The starting design was a nanobody set against a helical face of its target, a transposase putative helix-turn-helix domain-containing protein from Bacilli. None of these binders was made or tested; structures and binding effects alike are predictions.

Target sequence: MTLKGIRLRIYPNKEQQLKIKLNFSYNWFVWNQMLNMMITRYENNPQATFLNAFALNNLLPTLKSYYHWLKEAEITSLQVTNHDLVEAYKKFFKKTRSITQV

Starting binder: EVQLVESGGGLVQAGGSLRLSCAASGSNSRYVRSRWYRQAPGKQRELVASIDNFGNTNYVDSVKGRFTISRDNAENTLYLQMNSLKPEDTAVYYCWDLRKGGDLDPYWGQGTQVTVSS

Structure prediction before any mutation:
């Protein structure tokens, strides 16, 4: 019998709910900071190499040094966010080139 | 899903001003970024200005100091204030809107004509 004890996080209390909401906000902030950086990098130099998720993850310590409250974010959630952003940006970049490029 | 409607174009004398608007409707997706593009006859569509969801702006060199991009988040409306207009600013102006749904989804307006007479 391992069902109920293992699933302690099914019903978060008020404190856990606040932490979850804050973590979504932290991840949305990182997502936009990294996206804006990638867009600006390409706008400034269309020959710039594509930044992968590893490169974005290596920027997280620098970002946290500017935005100290990011230290409260779930450790792995920011890395998942960077991975998802890179995949979304790849699709967006291919789609934009195929629609608007001559 | 998102519909973009530009307004505010027209005919203006050189040195004059126009304010373009772009109203967005029809989406629950999160706002990410907006841009104005323009296309003169026989030329490629070019970026004019951009604004991100933090309020950071960028401009092409030819319009810096004359054009101002801004956004009213409550009204979901993008603006381009164009001052000290020159005949070379004559073009169809397009708004562009980037949203985050499942993916990053770009949307285009139909365009509005701006004509600057010498």
């Amino acid at each position: 019998m391992t069902l109920k004890g293992i699933r302690l996080r099914i019903y978060p209390n008020k404190e856990q709910q606040l932490k979850i909401k804050l973590n979504f906000s932290y991840n949305w902030f990182v997502w936009n900071q990294m996206l804006n950086m990638m867009i600006t990098r390409y706008e400034n130099n269309p020959q710039a190499t594509f930044l992968n998720a590893f490169a974005l993850n290596n920027l997280l310590p620098t970002l946290k040094s500017y935005y100290h409250w990011l230290k409260e974010a779930e450790i792995t959630s920011l890395q998942v966010t960077n991975h998802d952003l890179v995949e979304a940006y790849k699709k967006f970049f291919k789609k934009t080139r195929s629609i608007t490029q001559v | 899903e998102v519909q973009l409607v530009e307004s505010g174009g027209g005919l203006v004398q050189a040195g004059g001003s126009l304010r373009l608007s772009c109203a967005a409707s029809g989406s629950n997706s999160r706002y990410v970024r907006s841009r104005w593009y323009r296309q003169a006859p026989g030329k490629q569509r070019e970026l004019v200005a951009s604004i991100d969801n933090f309020g950071n702006t960028n401009y092409v060199d030819s319009v810096k100091g004359r054009f101002t991009i801004s956004r009213d988040n409550a009204e979901n409306t993008l603006y381009l204030q164009m001052n000290s207009l020159k005949p070379e600013d004559t073009a169809v102006y397009y708004c562009w809107d980037l949203r985050k749904g499942g993916d990053l989804d770009p949307y285009w307006g139909q365009g509005t004509q701006v004509t600057v007479s010498s």

Residues are numbered sequentially along each chain, not by an antibody scheme. In the binder's CDR1 loop, Arg30 lay against target Trp28, Arg33 hydrogen-bonded to target Asn36, and Arg35 formed a salt bridge with target Glu43. In CDR2, Phe54 covered target Phe29, Asn32 and Gln33. CDR3 placed Leu104 among target Trp31, Leu35, Ala88 and Phe92, while its Asp103 and Asp105 paired with target Lys91 and Lys95.

In the first round, the binder bearing Tyr31→Leu + Asp103→Glu was predicted to engage the target far less tightly than the starting design. Binder Tyr31 had only grazed target Trp28, whereas Asp103 had bridged to target Lys91. Glutamate keeps the charge on a longer arm, but the variant could not be placed reliably, leaving the cause unclear.

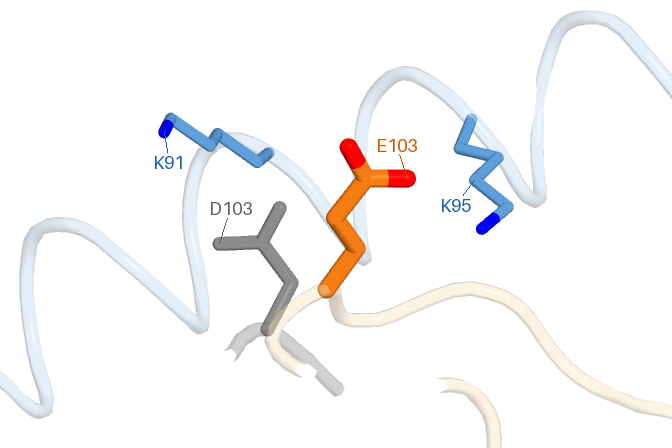
Asp103→Glu, overlaid on the earlier pose, with the old side chain gray, the new one orange, and target Lys91 and Lys95 blue. These views use one predicted model apiece and draw its polar contacts as dashes; the discussion ignores those that don't recur across predictions.

With Asp52→Thr + Pro106→Glu in place, predicted binding was better than for the starting design. Binder Thr52 merely brushed target Asn36, giving up aspartate's hydrogen bond, and Glu106 rested on target Phe92 as proline had. Binder Asp103 gained packing against target Lys91, though packing was lost elsewhere. These contacts did not readily explain the gain. Both swaps were carried forward.

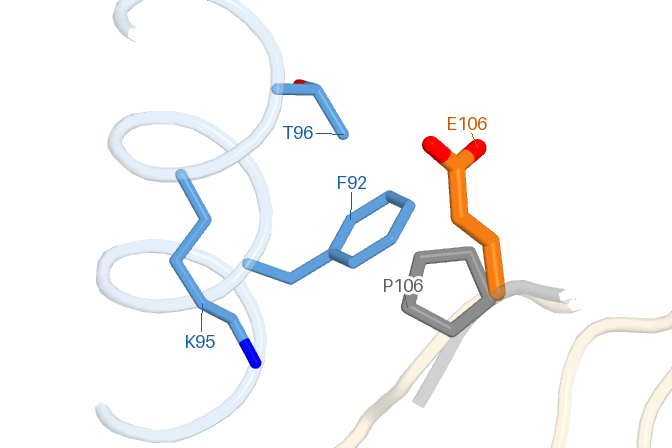
Pro106→Glu beside target Phe92, Lys95 and Thr96.

Once Tyr31→Leu + Phe54→Asn were made, the modelled grip was far looser than that of the best design so far. No dependable pose emerged. A small, polar asparagine may have been a poor substitute for the ring covering target Phe29, Asn32 and Gln33, although Tyr31→Leu could also have been responsible.

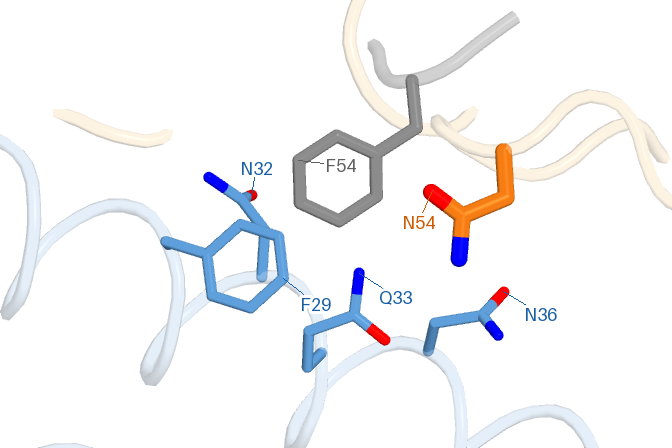
Phe54→Asn with target Phe29, Asn32, Gln33 and Asn36.

The binder bearing Tyr31→Leu + Asp105→Glu was predicted to hold less tightly than the best design so far. Its Leu31 still skimmed target Trp28, Glu105 kept the salt bridge to target Lys95, and binder Arg33 even gained one to target Glu43. The contacts left the decline unexplained.

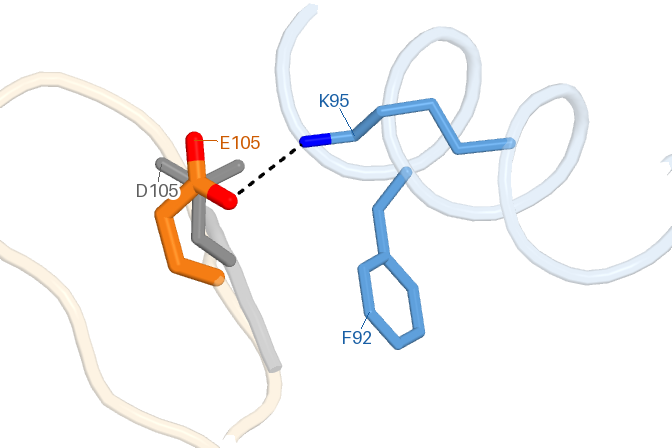
Asp105→Glu near target Phe92 and Lys95.

With Arg30→Val + Leu98→Trp + Lys100→Phe, computed binding was far worse than for the best design so far. The original side chains had touched target Trp28, Trp31 and Phe92. Hydrophobic replacements might seem suited to those rings, but the variant had no trustworthy pose. Tryptophan may have been too bulky, though no swap was tried alone.

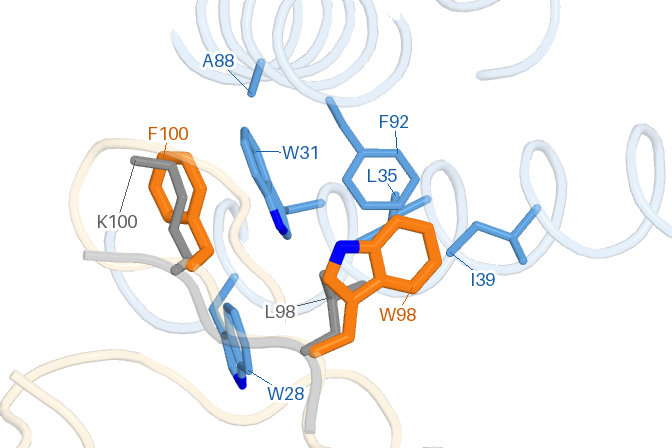
Leu98→Trp + Lys100→Phe among target Trp28, Trp31, Ile39 and Phe92.

After Arg35→His + Lys100→Tyr + Leu104→Ile, the binder was expected to grip more tightly than the best design so far. Its His35 leaned on target Glu43 without the former salt bridge. Tyr100 took over lysine's contacts with target Trp28 and Trp31, offering them an aromatic ring. Ile104 lost a backbone hydrogen bond to target Lys95, but reached target Trp31 and Ala88 as well as Leu35, Tyr89 and Phe92.

Elsewhere, binder Val32 met target Leu35, and binder Arg33 and Asn53 gained hydrogen bonds to target Thr40 and Asn36, respectively. Fuller coverage of the hydrophobic patch plausibly helped, but the credit belonged to the set, and all three swaps were kept.

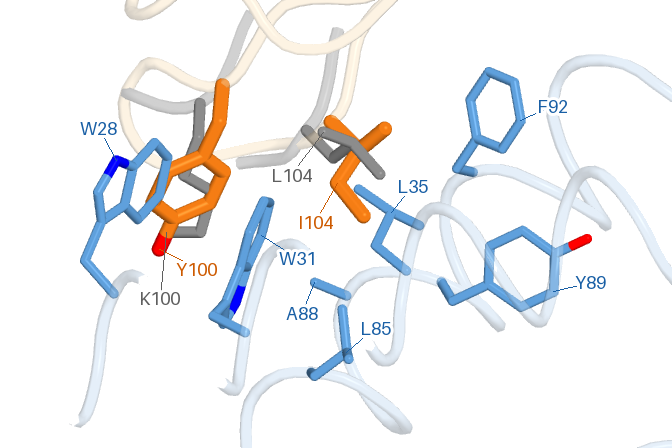
Leu104→Ile + Lys100→Tyr with target Trp28, Trp31, Leu35, Ala88, Tyr89 and Phe92.

The binder carrying Arg33→Tyr + His35→Arg was predicted to engage far less tightly than the best design so far, and its placement was uncertain. Its Arg33 had hydrogen-bonded to target Asn36 and Thr40 while lying along Ile39. Since earlier designs had accommodated Arg35, the tyrosine was the likelier cause.

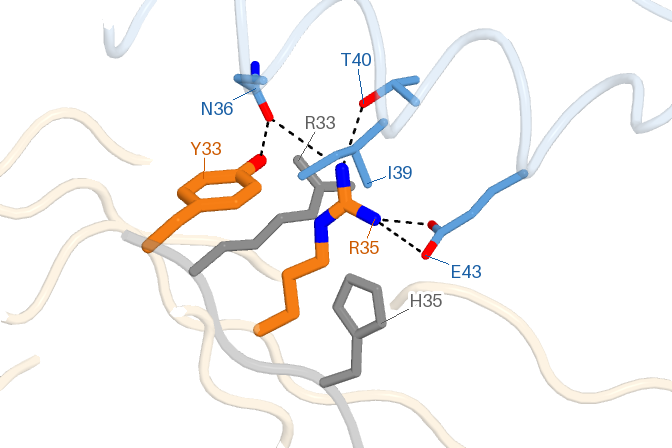
Arg33→Tyr + His35→Arg facing target Asn36, Ile39, Thr40 and Glu43.

With His35→Arg + Asn58→Arg + Glu106→Asp in place, modelled binding was worse than for the best design so far. Both arginines formed salt bridges with target Glu43, and Arg58 also hydrogen-bonded to target Asn44. However, the shorter Asp106 no longer reached target Thr96, and the recently gained hydrogen bonds from binder Arg33 and Asn53 disappeared. The new charge pairs apparently did not repay those losses.

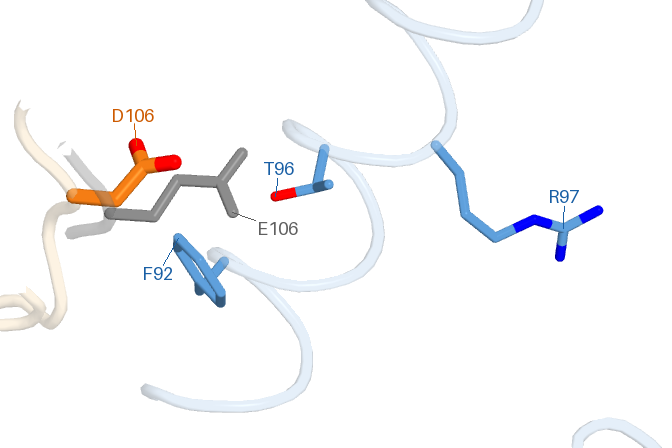
Glu106→Asp beside target Phe92, Thr96 and Arg97.

Once Arg30→Lys + Arg33→His were made, the predicted grip was far looser than that of the best design so far, with no credible pose. Lysine preserved the positive charge at binder position 30, but histidine probably lacked arginine's reach to target Asn36 and Thr40.

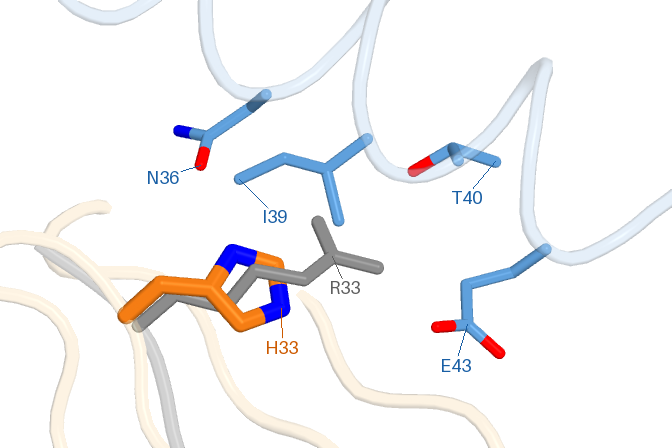
Arg33→His with target Asn36, Ile39, Thr40 and Glu43.

The binder bearing Arg33→Thr + Phe54→Thr + Leu98→Arg was computed to bind far less tightly than the best design so far. It could not be positioned with confidence. The threonines shortened side chains that had covered the target helix from Phe29 to Thr40, and arginine put charge where leucine had met target Ile39 and Phe92. Any of these could have hurt.

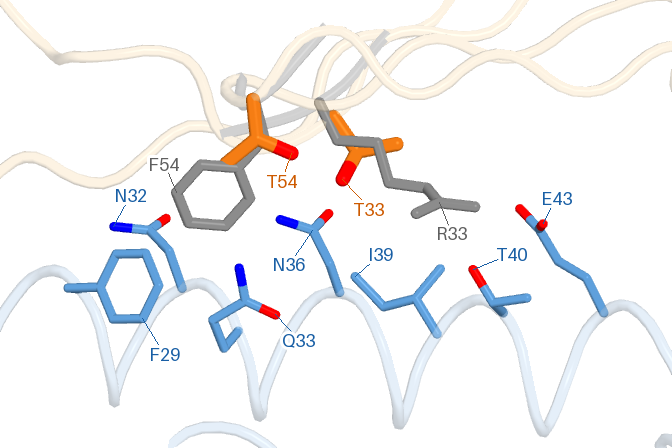
Phe54→Thr + Arg33→Thr, overlaid on the earlier pose, with target Phe29, Asn32, Asn36 and Thr40.

With Val32→Trp + Arg33→Thr, predicted engagement was far worse than for the best design so far, and the pose was unresolved. Tryptophan may have crowded the spot where valine touched target Leu35, while threonine was probably too short to replace arginine's hydrogen bonds.

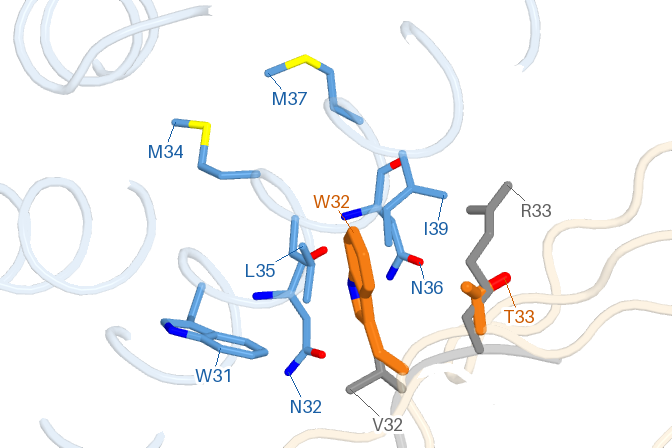
Val32→Trp + Arg33→Thr, overlaid on the earlier pose, near target Trp31, Leu35, Asn36 and Ile39.

After Arg30→Ile + Ile104→Leu, the binder was expected to grip more loosely than the best design so far. Its Leu104 kept the same hydrophobic partners and regained the backbone hydrogen bond to target Lys95. Binder Ile30 still touched target Trp28, but binder Tyr100 no longer did. That loss, or a subtler difference in side-chain fit, may have mattered.

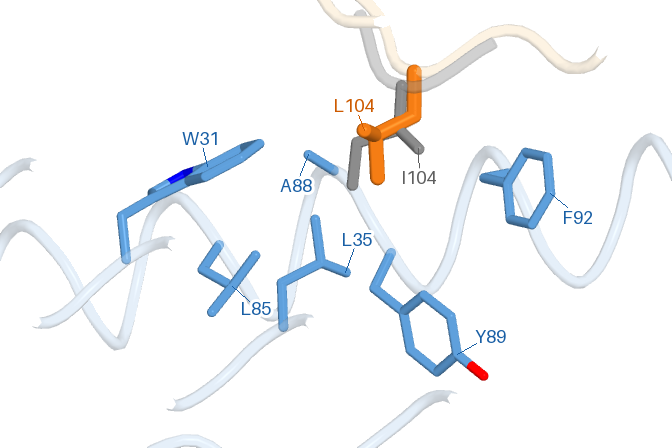
Ile104→Leu among target Trp31, Leu35, Ala88, Tyr89 and Phe92.

The binder carrying His35→Tyr + Phe54→Tyr + Glu106→His was predicted to engage far less tightly than the best design so far. The swaps altered separate sites, at target Glu43, around Phe29 and beside Phe92. Without a reliable pose, the effects of a larger ring, an added hydroxyl and a lost negative charge could not be separated.

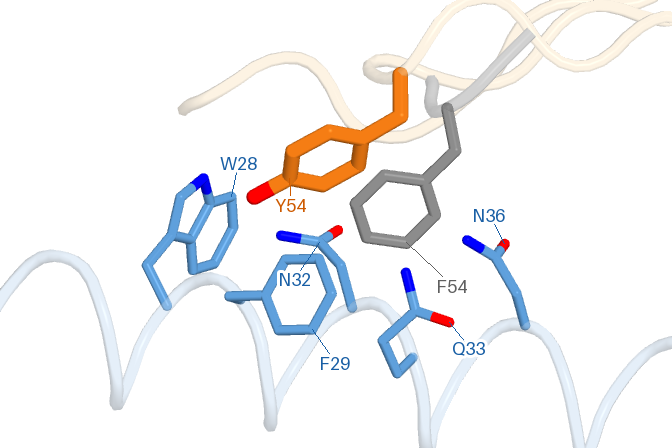
Phe54→Tyr beside target Phe29, Asn32, Gln33 and Asn36.

With Arg30→Ile + Arg33→Asn in place, computed binding was far worse than for the best design so far, and no convincing pose was found. Binder Ile30 had appeared earlier with a milder decline, which pointed toward position 33. Asparagine can hydrogen-bond, but lacks arginine's length and charge.

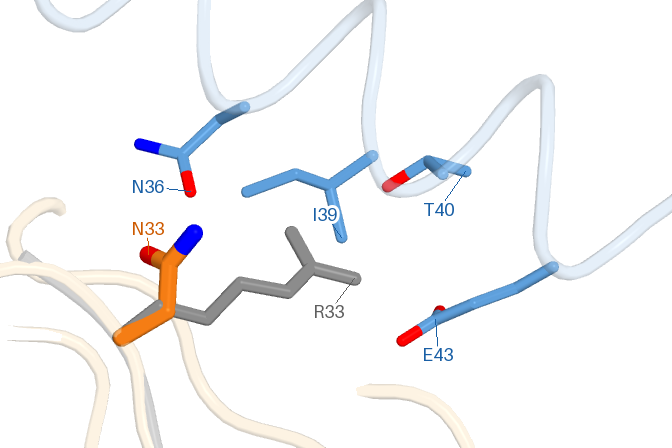
Arg33→Asn, overlaid on the earlier pose, with target Asn36, Ile39, Thr40 and Glu43.

Once Thr52→Trp + Asp103→Glu were made, the modelled grip was looser than that of the best design so far. Trp52 spread over target Asn32, Gln33 and Asn36, and Glu103 bridged to target Lys91 and Lys95. Yet binder His35 left target Glu43, and binder Asn53 lost its bond to target Asn36, suggesting that the larger side chains gained ground at the expense of other contacts.

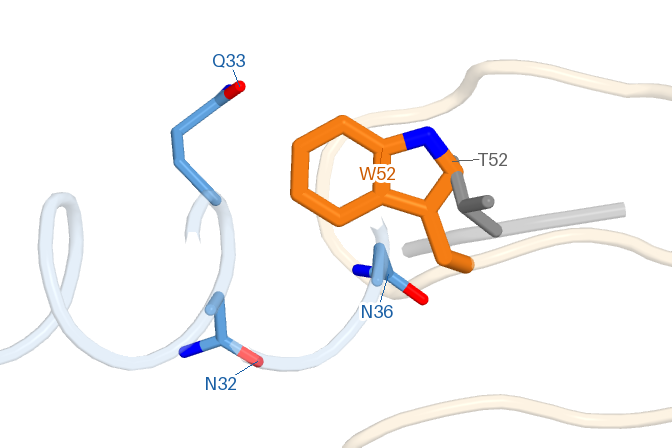
Thr52→Trp against target Asn32, Gln33 and Asn36.

The binder bearing Trp96→Tyr + Asp103→Glu was predicted to hold less tightly than the best design so far. Its Trp96 had made no consistent contact, and Tyr96 only grazed target Phe92. Glu103 kept the salt bridge to target Lys91 but stopped packing against it, and binder His35 again left target Glu43. Preserving charge apparently did not ensure the same fit.

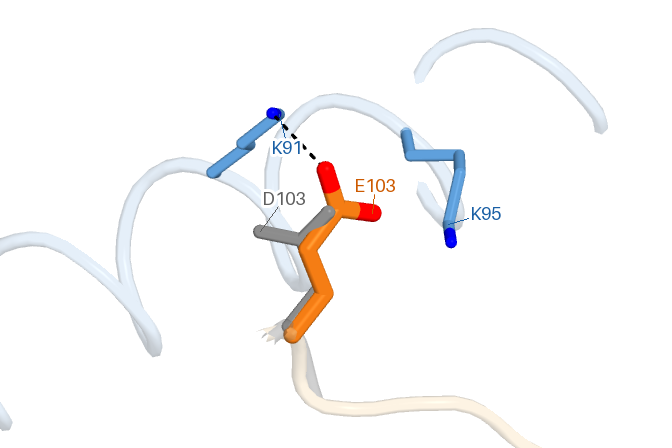
Asp103→Glu with target Lys91 and Lys95.

With Phe54→Met + Asp103→Phe, predicted binding was far worse than for the best design so far. Met54 retained the ring's target partners, whereas Phe103 lost the salt bridge to target Lys91 and found no lasting contact. Binder His35 and Tyr100 also slipped from target Glu43 and Trp28, respectively. The missing charge pair was the likeliest cause, though it was not isolated.

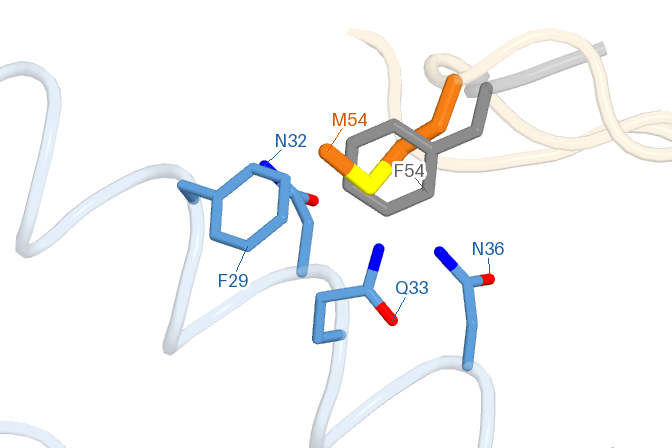
Phe54→Met near target Phe29, Asn32, Gln33 and Asn36.

After Val32→Gly + Leu98→Phe + Ile104→Trp, the binder was expected to grip far more loosely than the best design so far, and had no settled pose. Glycine removed the side chain touching target Leu35, while the larger rings may have overfilled the space around target Phe92.

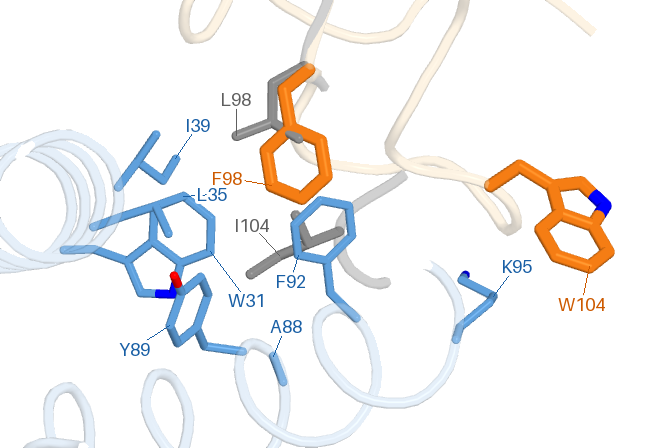
Ile104→Trp + Leu98→Phe, overlaid on the earlier pose, among target Trp31, Leu35, Ile39, Tyr89 and Phe92.

The binder bearing Val32→Lys + Tyr100→Arg was predicted to engage far less tightly than the best design so far. Its placement was doubtful, but bringing positive charges to target Leu35, Trp28 and Trp31 may have been costly, since charged groups resist being stripped of water.

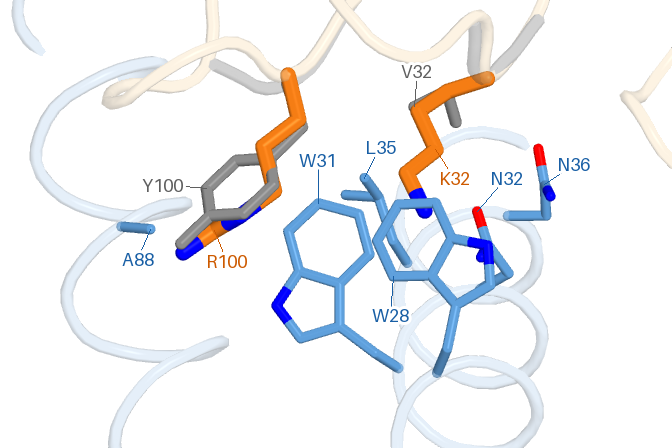
Val32→Lys + Tyr100→Arg, overlaid on the earlier pose, with target Trp28, Trp31 and Leu35.

The best design overall came from the sixth round and carried Arg35→His + Asp52→Thr + Lys100→Tyr + Leu104→Ile + Pro106→Glu. It was predicted to bind far better than the starting design, with a confidently modelled interface.

Final binder: EVQLVESGGGLVQAGGSLRLSCAASGSNSRYVRSHWYRQAPGKQRELVASITNFGNTNYVDSVKGRFTISRDNAENTLYLQMNSLKPEDTAVYYCWDLRYGGDIDEYWGQGTQVTVSS

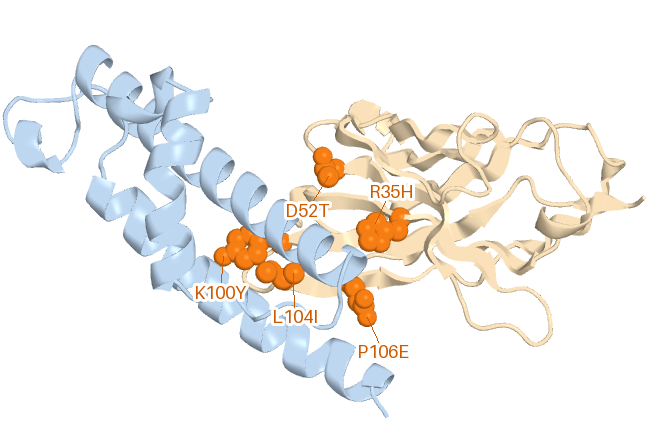
The whole final complex, with the target pale blue, the binder pale orange, and side chains that differ from the start as orange spheres.

For this target, the predictions favored moderately sized aliphatic side chains on the hydrophobic patch around Leu35 and Phe92, supplied by binder Val32, Leu98 and Ile104. They favored aromatic rings nearby, with binder Tyr100 on target Trp28 and Trp31 and binder Phe54 by target Phe29. The preferred polar contacts were a long arginine at binder position 33 reaching target Asn36 and Thr40, and aspartates at 103 and 105 facing target Lys91 and Lys95. Binder His35, Thr52 and Glu106 completed the interface.

Because swaps always came in groups, these preferences remained inferences. On that footing, the predictions argued against replacing binder Arg33 or Tyr31, removing the charge at 103, or crowding the hydrophobic patch with bulky rings or positive charges. Extra salt bridges were no guarantee of better predicted binding.